The binder covers one face of a long helix, together with a nearby loop and strand, on ribosomal protein bL9 from Candidatus Jorgensenbacteria. This surface mixes alanines and larger hydrophobic side chains with charged ones.

Target sequence: MKIILLNDVKGLGRKEDVKEVKDGYARNFLLPRKLAEPATAAAVARVASLKARRAQEREKHLTRAAAEVEKLAAIPLQFHARAGEKGELFGSVTAEDIATLLKERGIAEVREVRMTPLRALGEHAVELDFGEGIKKTVTVTVLRAE

Starting binder, an 88-residue minibinder: HLTREEREEERRELRVQLIILAIQFSDASPKQKKQIVKELRKALKELAKVPEGSPALKRLVKKLKRKSPKEAEKFIKEIKKFLKEDKD

Here is the predicted structure of the unmutated complex.
């Protein structure tokens, strides 16, 4: 019996693989546990289309991210914030604030901004995670408002 | 013997590897850049083995020789140009 795996199964294959298995193994173990579904022509076509779409989206994301990484060196990342005499901020600059600024500057493919909130004036190192193991450290400058 | 769909999937996966390595190159130390070029060269050779490879890919693989770090940056630019122009 041909089946499509719904999850990774040790010794058998990965999620979305089409495998030929013994009928009893499918009917008594894989299918009842929702580890697989029958590999009908419609199900195979649906899964192939989903895999192709995800792979295409992954490649588009990485292509855009590559262009954004190249632009990033020329983009100033500056915030103006109120601070006390010693340079301590009354609030903080958060990952969300930085993500918003990046989008305003045409940097849309960052999946996560990794940082602790910035609580002082000056230069801070912030890590941008584009996914797929691609990380870029940038300098964010916090300047005194007014 | 790969089916047409399996060949398309392999090409796409290898192109993703090339894109990731090219992005990582810009921030890499000189030692890491040397390793990245080695991995890029390997991925390009694997991509050239997939049937229906383009003439541009074959020319790029032929340019693969021992290179100084300065020539590595030129190699990366050529790979980026190839990836931008090569469509599936």
């Amino acid at each position: 019996m041909k089946i499509i795996l719904l999850n990774d199964v040790k010794g058998l294959g990965r999620k979305e693989d089409v495998k030929e298995v013994k009928d009893g193994y499918a009917r008594n173990f894989l299918l009842p546990r929702k580890l697989a579904e029958p590999a009908t022509a419609a199900a195979v076509a649906r899964v192939a289309s989903l895999k192709a779409r995800r792979a295409q989206e992954r490649e588009k994301h990485l292509t855009r991210a590559a262009a954004e990484v190249e632009k990033l060196a020329a983009i100033p990342l500056q915030f103006h914030a109120r601070a006390g005499e010693k340079g301590e901020l009354f609030g903080s600059v958060t990952a969300e604030d930085i993500a918003t600024l990046l989008k305003e500057r045409g940097i849309a493919e960052v999946r996560e901004v990794r940082m602790t909130p910035l609580r002082a004036l000056g230069e801070h190192a912030v890590e941008l995670d584009f996914g797929e193991g691609i990380k870029k450290t940038v300098t964010v400058t916090v300047l005194r408002a007014e | 013997h790969l089916t047409r769909e399996e060949r398309e999937e392999e090409r796409r996966e290898l192109r993703v590897q090339l894109i990731i390595l090219a992005i990582q190159f810009s921030d890499a130390s000189p030692k890491q850049k040397k390793q990245i070029v080695k991995e890029l060269r390997k991925a390009l050779k694997e991509l050239a083995k997939v049937p229906e490879g383009s003439p541009a890919l074959k020319r790029l693989v032929k340019k693969l020789k021992r290179k100084s770090p300065k020539e590595a940056e030129k190699f990366i630019k050529e790979i980026k140009k190839f990836l931008k122009e090569d469509k599936d």

All structures and changes in binding described here come from computation, not measurement. Each candidate carries one or more replacements in the binder and is compared with the parent, the best design so far. Replaced positions lie in the binder's first helix unless stated otherwise.

What is the net effect on binding when the parent is given I20L? None is predicted. Leucine keeps isoleucine's contact with target L62 and adds target I134, while binder R12 forms a salt bridge with target E59. These additions bring no evident benefit, and the starting design remains the parent.

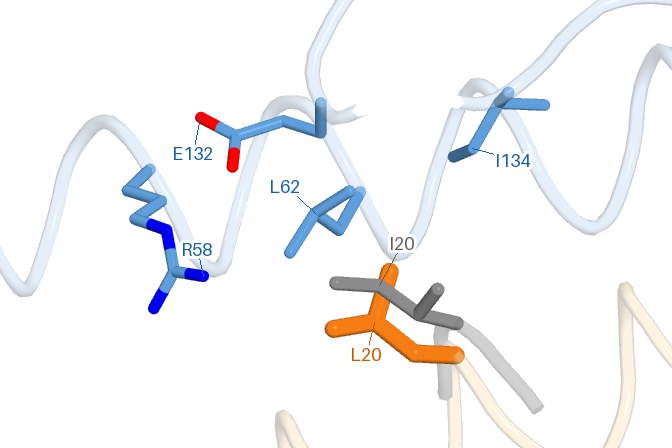
I20L beside target R58, L62, E132 and I134, with the old side chain gray, the new one orange and target residues blue. The close-ups each come from a single predicted structure, whose polar contacts are dashed; the description keeps to bonds found in a majority of the models.

If the binder carries Q35K, does binding get stronger? No, it is predicted to stay about the same. In the second helix, neither glutamine nor lysine makes lasting contact with the target, which probably explains the indifference.

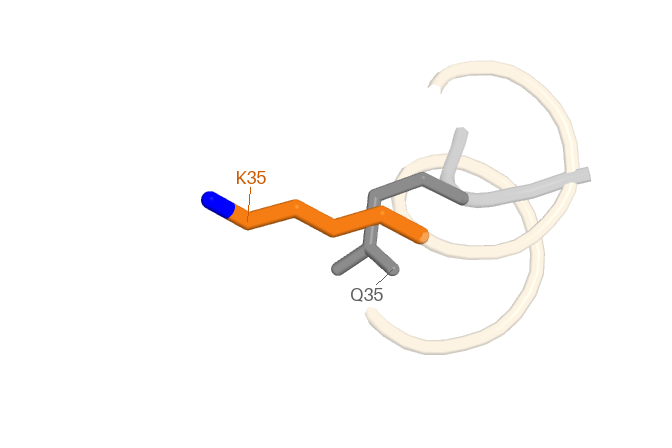
Q35K, with no target residue near enough to draw.

Does R15H impair binding? No, predicted binding is left intact. Arginine forms a salt bridge with target E59, which histidine only grazes, so that bridge seems dispensable in this parent.

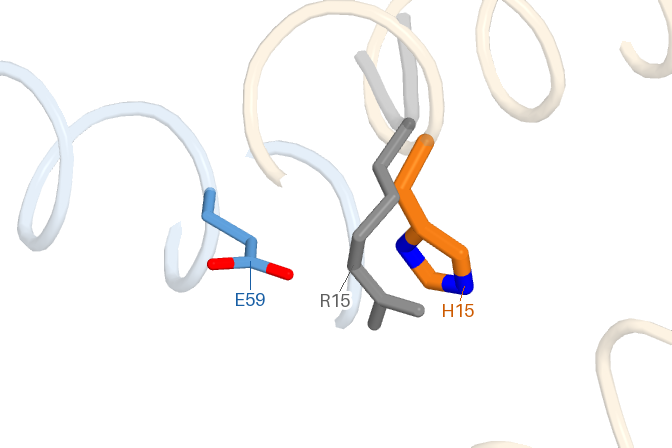
R15H beside target E59.

Is the candidate with I23L and P51E a worse binder than the parent? No, it is expected to bind about equally. Like isoleucine, L23 rests against target A66, V69 and I134, and it adds a backbone hydrogen bond with target K136. Binder position 51, in a loop, has no stable target contact before or after.

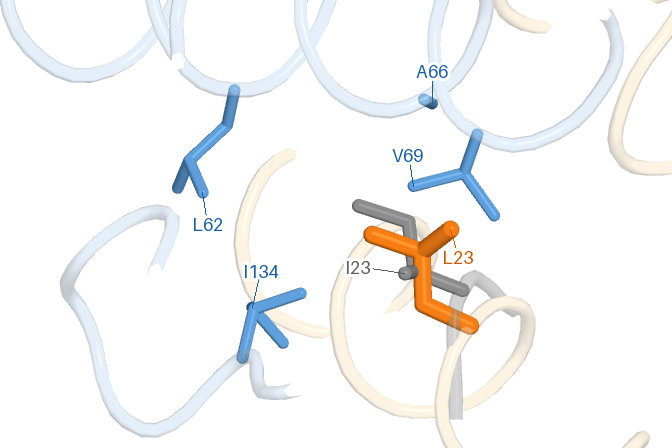
I23L among target L62, A66, V69 and I134.

Does the I20K candidate gain or lose affinity? Neither; computed affinity is conserved. Lysine gives up target L62 and forms a salt bridge with target E132, but also approaches the like-charged target R58. Gains and costs may cancel.

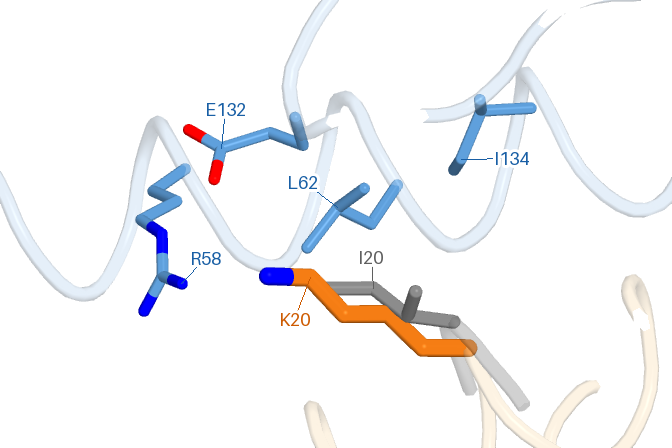
I20K with target R58, L62, E132 and I134.

What does I23M do to binding overall? The prediction is no net effect. Methionine retains target A66 and I134 and trades V69 for A65, suggesting that this patch accepts several sizeable hydrophobic shapes. Elsewhere, binder R12 gains a salt bridge with target E59, and binder K80 loses one with target E70.

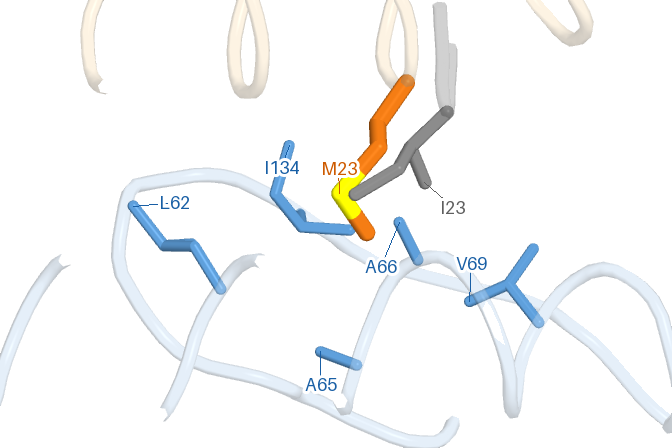
I23M among target L62, A65, A66, V69 and I134.

Would V16L with I19R strengthen binding? No, it is predicted to weaken instead. In the parent, both positions lie against target L62, and V16 also meets target E59. The candidate cannot be placed reliably, so crowding or an ill-suited charge is only a guess, and neither replacement can be singled out.

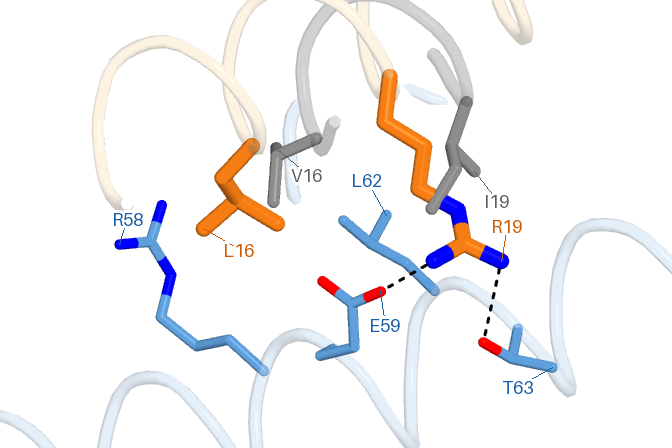
V16L and I19R near target R58, E59, L62 and T63.

Does V16A harm binding? No, it greatly improves predicted binding. Valine presses against target E59 and L62, whereas alanine only brushes target R58 and L62. Meanwhile, binder E9 reaches target K51, and binder R12 contacts target Q56 and forms a salt bridge with E59. The smaller side chain may let the helices settle together better. This candidate becomes the parent.

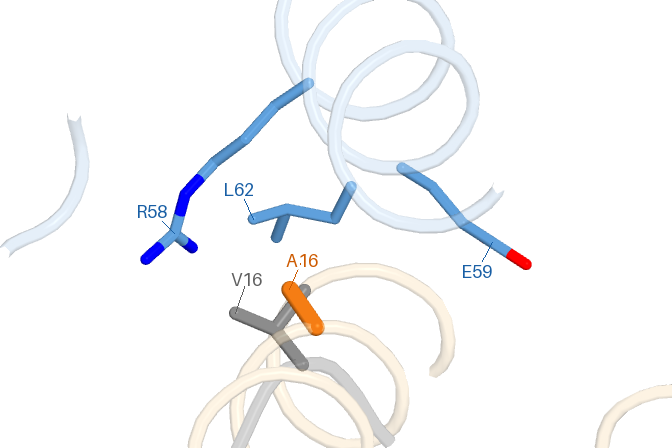
V16A facing target R58, E59 and L62.

Is the binder worse after E13F? Yes, it is predicted to bind worse. Both side chains merely skim target R58, so the contacts do not explain the loss, although removing a negative charge near that arginine could contribute.

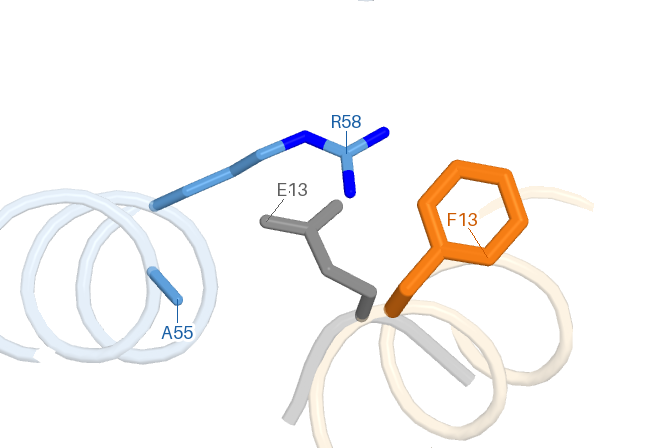
E13F near target A55 and R58.

Is affinity gained or lost with I23S? Computed affinity falls sharply. Isoleucine covers target A66, V69 and I134, while the serine candidate has no dependable modelled position on the target. A small polar side chain probably cannot cover this hydrophobic patch.

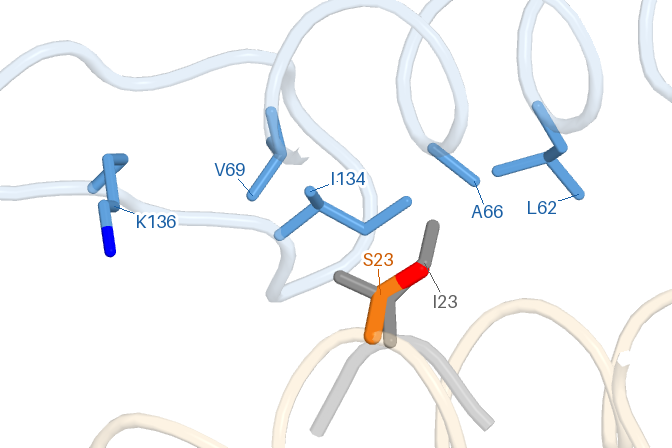
I23S with target L62, A66, V69, I134 and K136.

What is the net effect of I20H? A large loss in binding is predicted. Isoleucine now lies against target L62 and E132, and with histidine the arrangement of the complex becomes uncertain. Since leucine and lysine are tolerated in the earlier parent, the trouble may be the rigid ring rather than polarity alone.

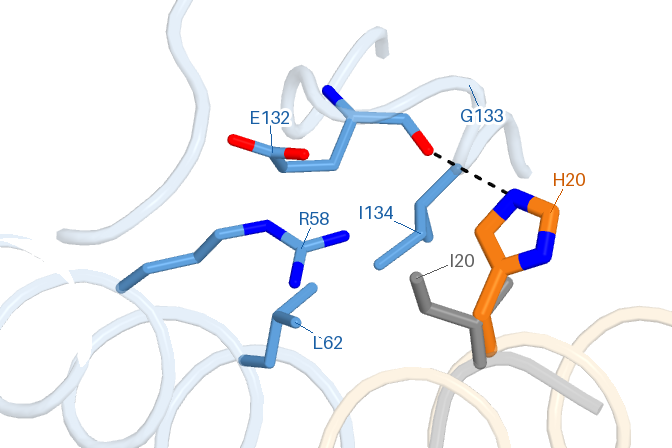
I20H with target R58, L62, E132, G133 and I134.

If the binder carries E9F and I19F, does it bind more tightly? No, modelled binding weakens. Position 9 keeps target K51 and adds A55, while position 19 keeps target L62 and adds T63 and A66. Broader contact need not mean better fit, and this candidate cannot show which ring is responsible.

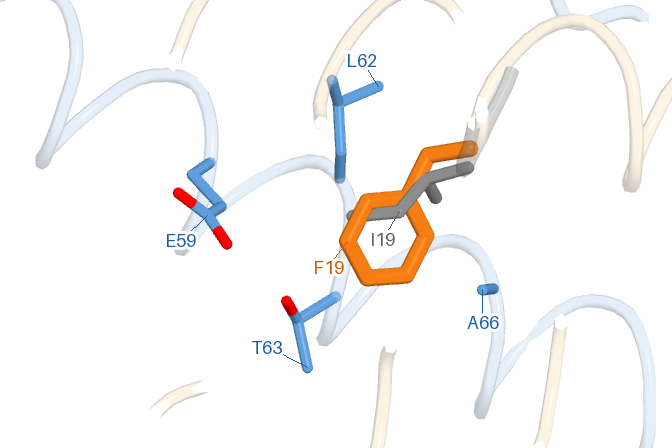
I19F beside target E59, L62, T63 and A66.

Do E13Y and R15Y together impair binding? Yes, predicted binding is severely impaired. The pair removes a glutamate near target R58 and the arginine paired with target E59, and no trustworthy complex emerges. Given the earlier tolerance of R15H, the lost bridge may not be the whole cause; the bulky rings could also matter.

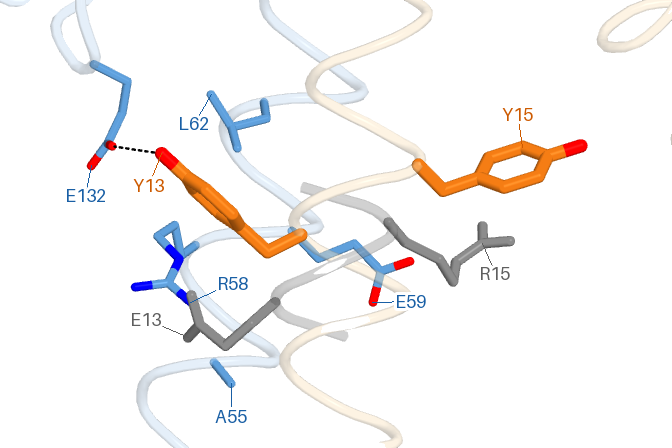
E13Y and R15Y near target A55, R58, E59, L62 and E132.

Is the Q24K candidate a poorer binder than the parent? No, it is expected to bind better. Glutamine lightly touches target G133, and lysine lightly touches both that residue and target E132. Attraction to the glutamate is plausible, though no salt bridge appears. Q24K is carried forward.

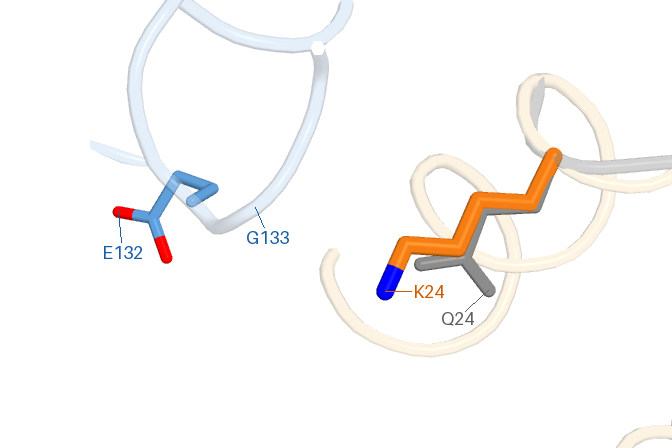
Q24K beside target E132 and G133.

Does combining E5P with R12Y gain or lose affinity? It gains predicted affinity. E5 only grazes target A45, A48 and S49, whereas proline sits against A48. Tyrosine keeps arginine's contacts with target A55 and Q56, replaces the E59 salt bridge with packing, and hydrogen-bonds to Q56. Binder I19 also gains target E59 and T63, while binder I23 loses target V69. Credit cannot be divided between the replacements, and both enter the parent.

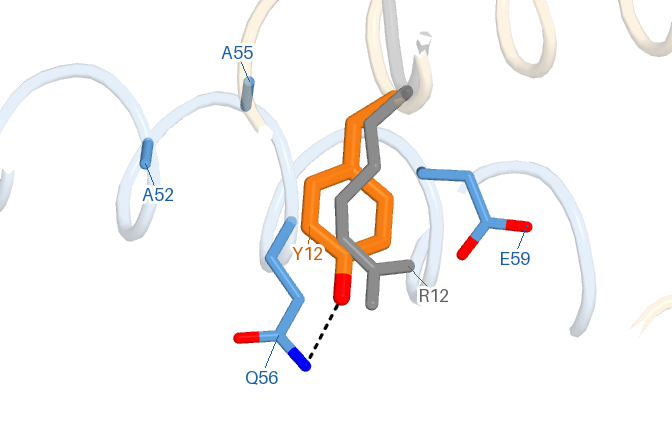
R12Y with target A52, A55, Q56 and E59.

What is the net effect on binding of Y12I? The computed result is a large loss. Isoleucine still meets target A55, Q56 and E59 but cannot hydrogen-bond to Q56, and binder I19 loses target T63. New contacts from binder S26 and D27 to target K136 do not compensate. Tyrosine's reach and polar tip probably both matter.

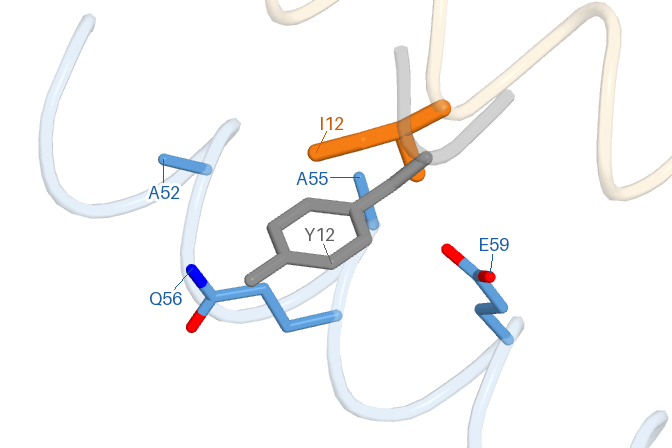
Y12I with target A52, A55, Q56 and E59.

Would I19F on its own strengthen binding? No, it is predicted to weaken it greatly. Phenylalanine keeps target L62 and T63 but exchanges E59 for A66, and binder K84 gains a salt bridge with target E70. The ring may be too bulky between the helices, which would also fit the loss with E9F and I19F together.

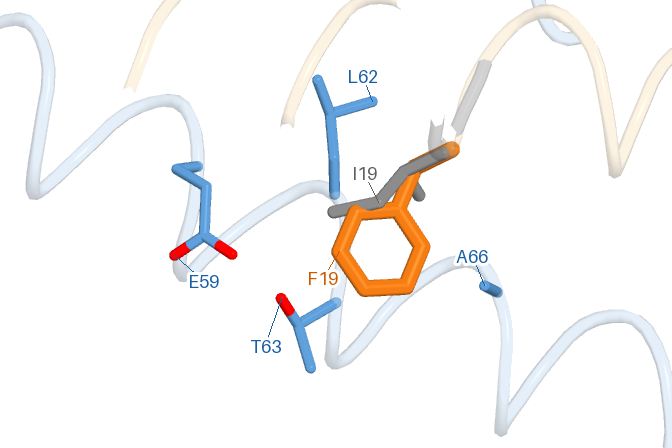
I19F against target E59, L62, T63 and A66.

Does E9D with I23V impair binding? Yes, modelled binding is impaired. Position 9 still meets target K51 and A52, position 23 still meets target A66 and I134, and binder E13 even gains a salt bridge with target R58. The contacts offer no clear explanation, although either shortened side chain might fit less snugly.

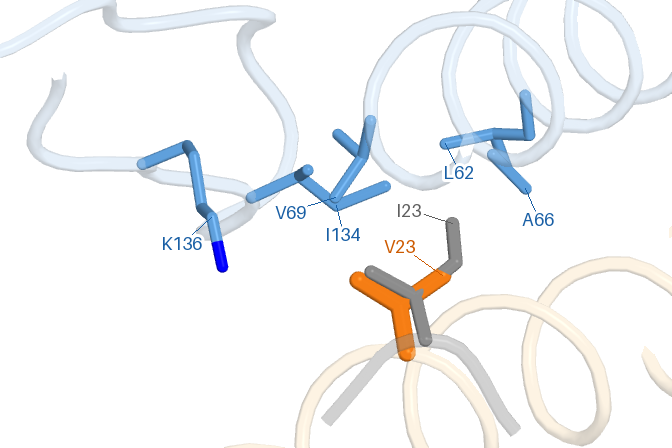
I23V with target L62, A66, V69, I134 and K136.

The best design overall is the standing parent, with E5P, R12Y, V16A and Q24K. It is predicted to bind far better than the starting design, and its interface is modelled with confidence.

Final binder: HLTRPEREEERYELRAQLIILAIKFSDASPKQKKQIVKELRKALKELAKVPEGSPALKRLVKKLKRKSPKEAEKFIKEIKKFLKEDKD

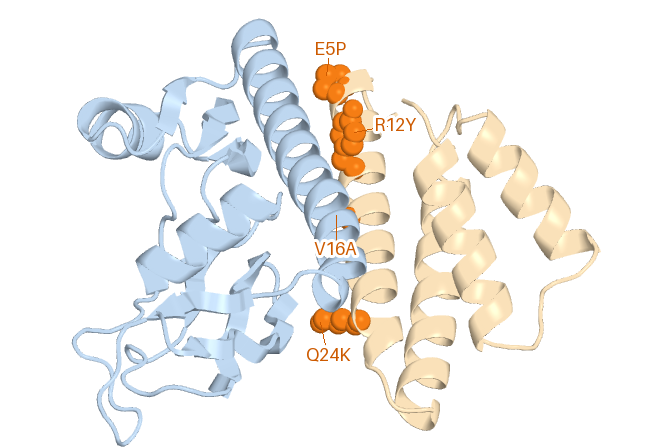
The final complex, with the target pale blue, the binder pale orange and side chains that differ from the start as orange spheres.

Against this target, the predictions favor a binder helix lying closely along the target's helix, with small alanine at binder position 16. Tyrosine suits position 12, spanning target A55, Q56 and E59 and hydrogen-bonding to Q56. Isoleucines at 19 and 20 meet target L62, although 20 also accepts leucine or lysine in the starting design. Position 23 calls for a sizeable hydrophobic side chain, such as isoleucine, leucine or methionine, against target A66 and I134.

Around this core, lysine is favored at binder position 24, near target E132. Binder P5 and E9 cover target A48, K51 and A52, and binder R15, D27 and K80 form salt bridges with target E59, K136 and E70 respectively, though none is shown to be essential. The predictions argue against phenylalanine at binder positions 13 or 19, histidine at 20, serine at 23 and isoleucine at 12, and they suggest that fit matters more than simply adding contacts.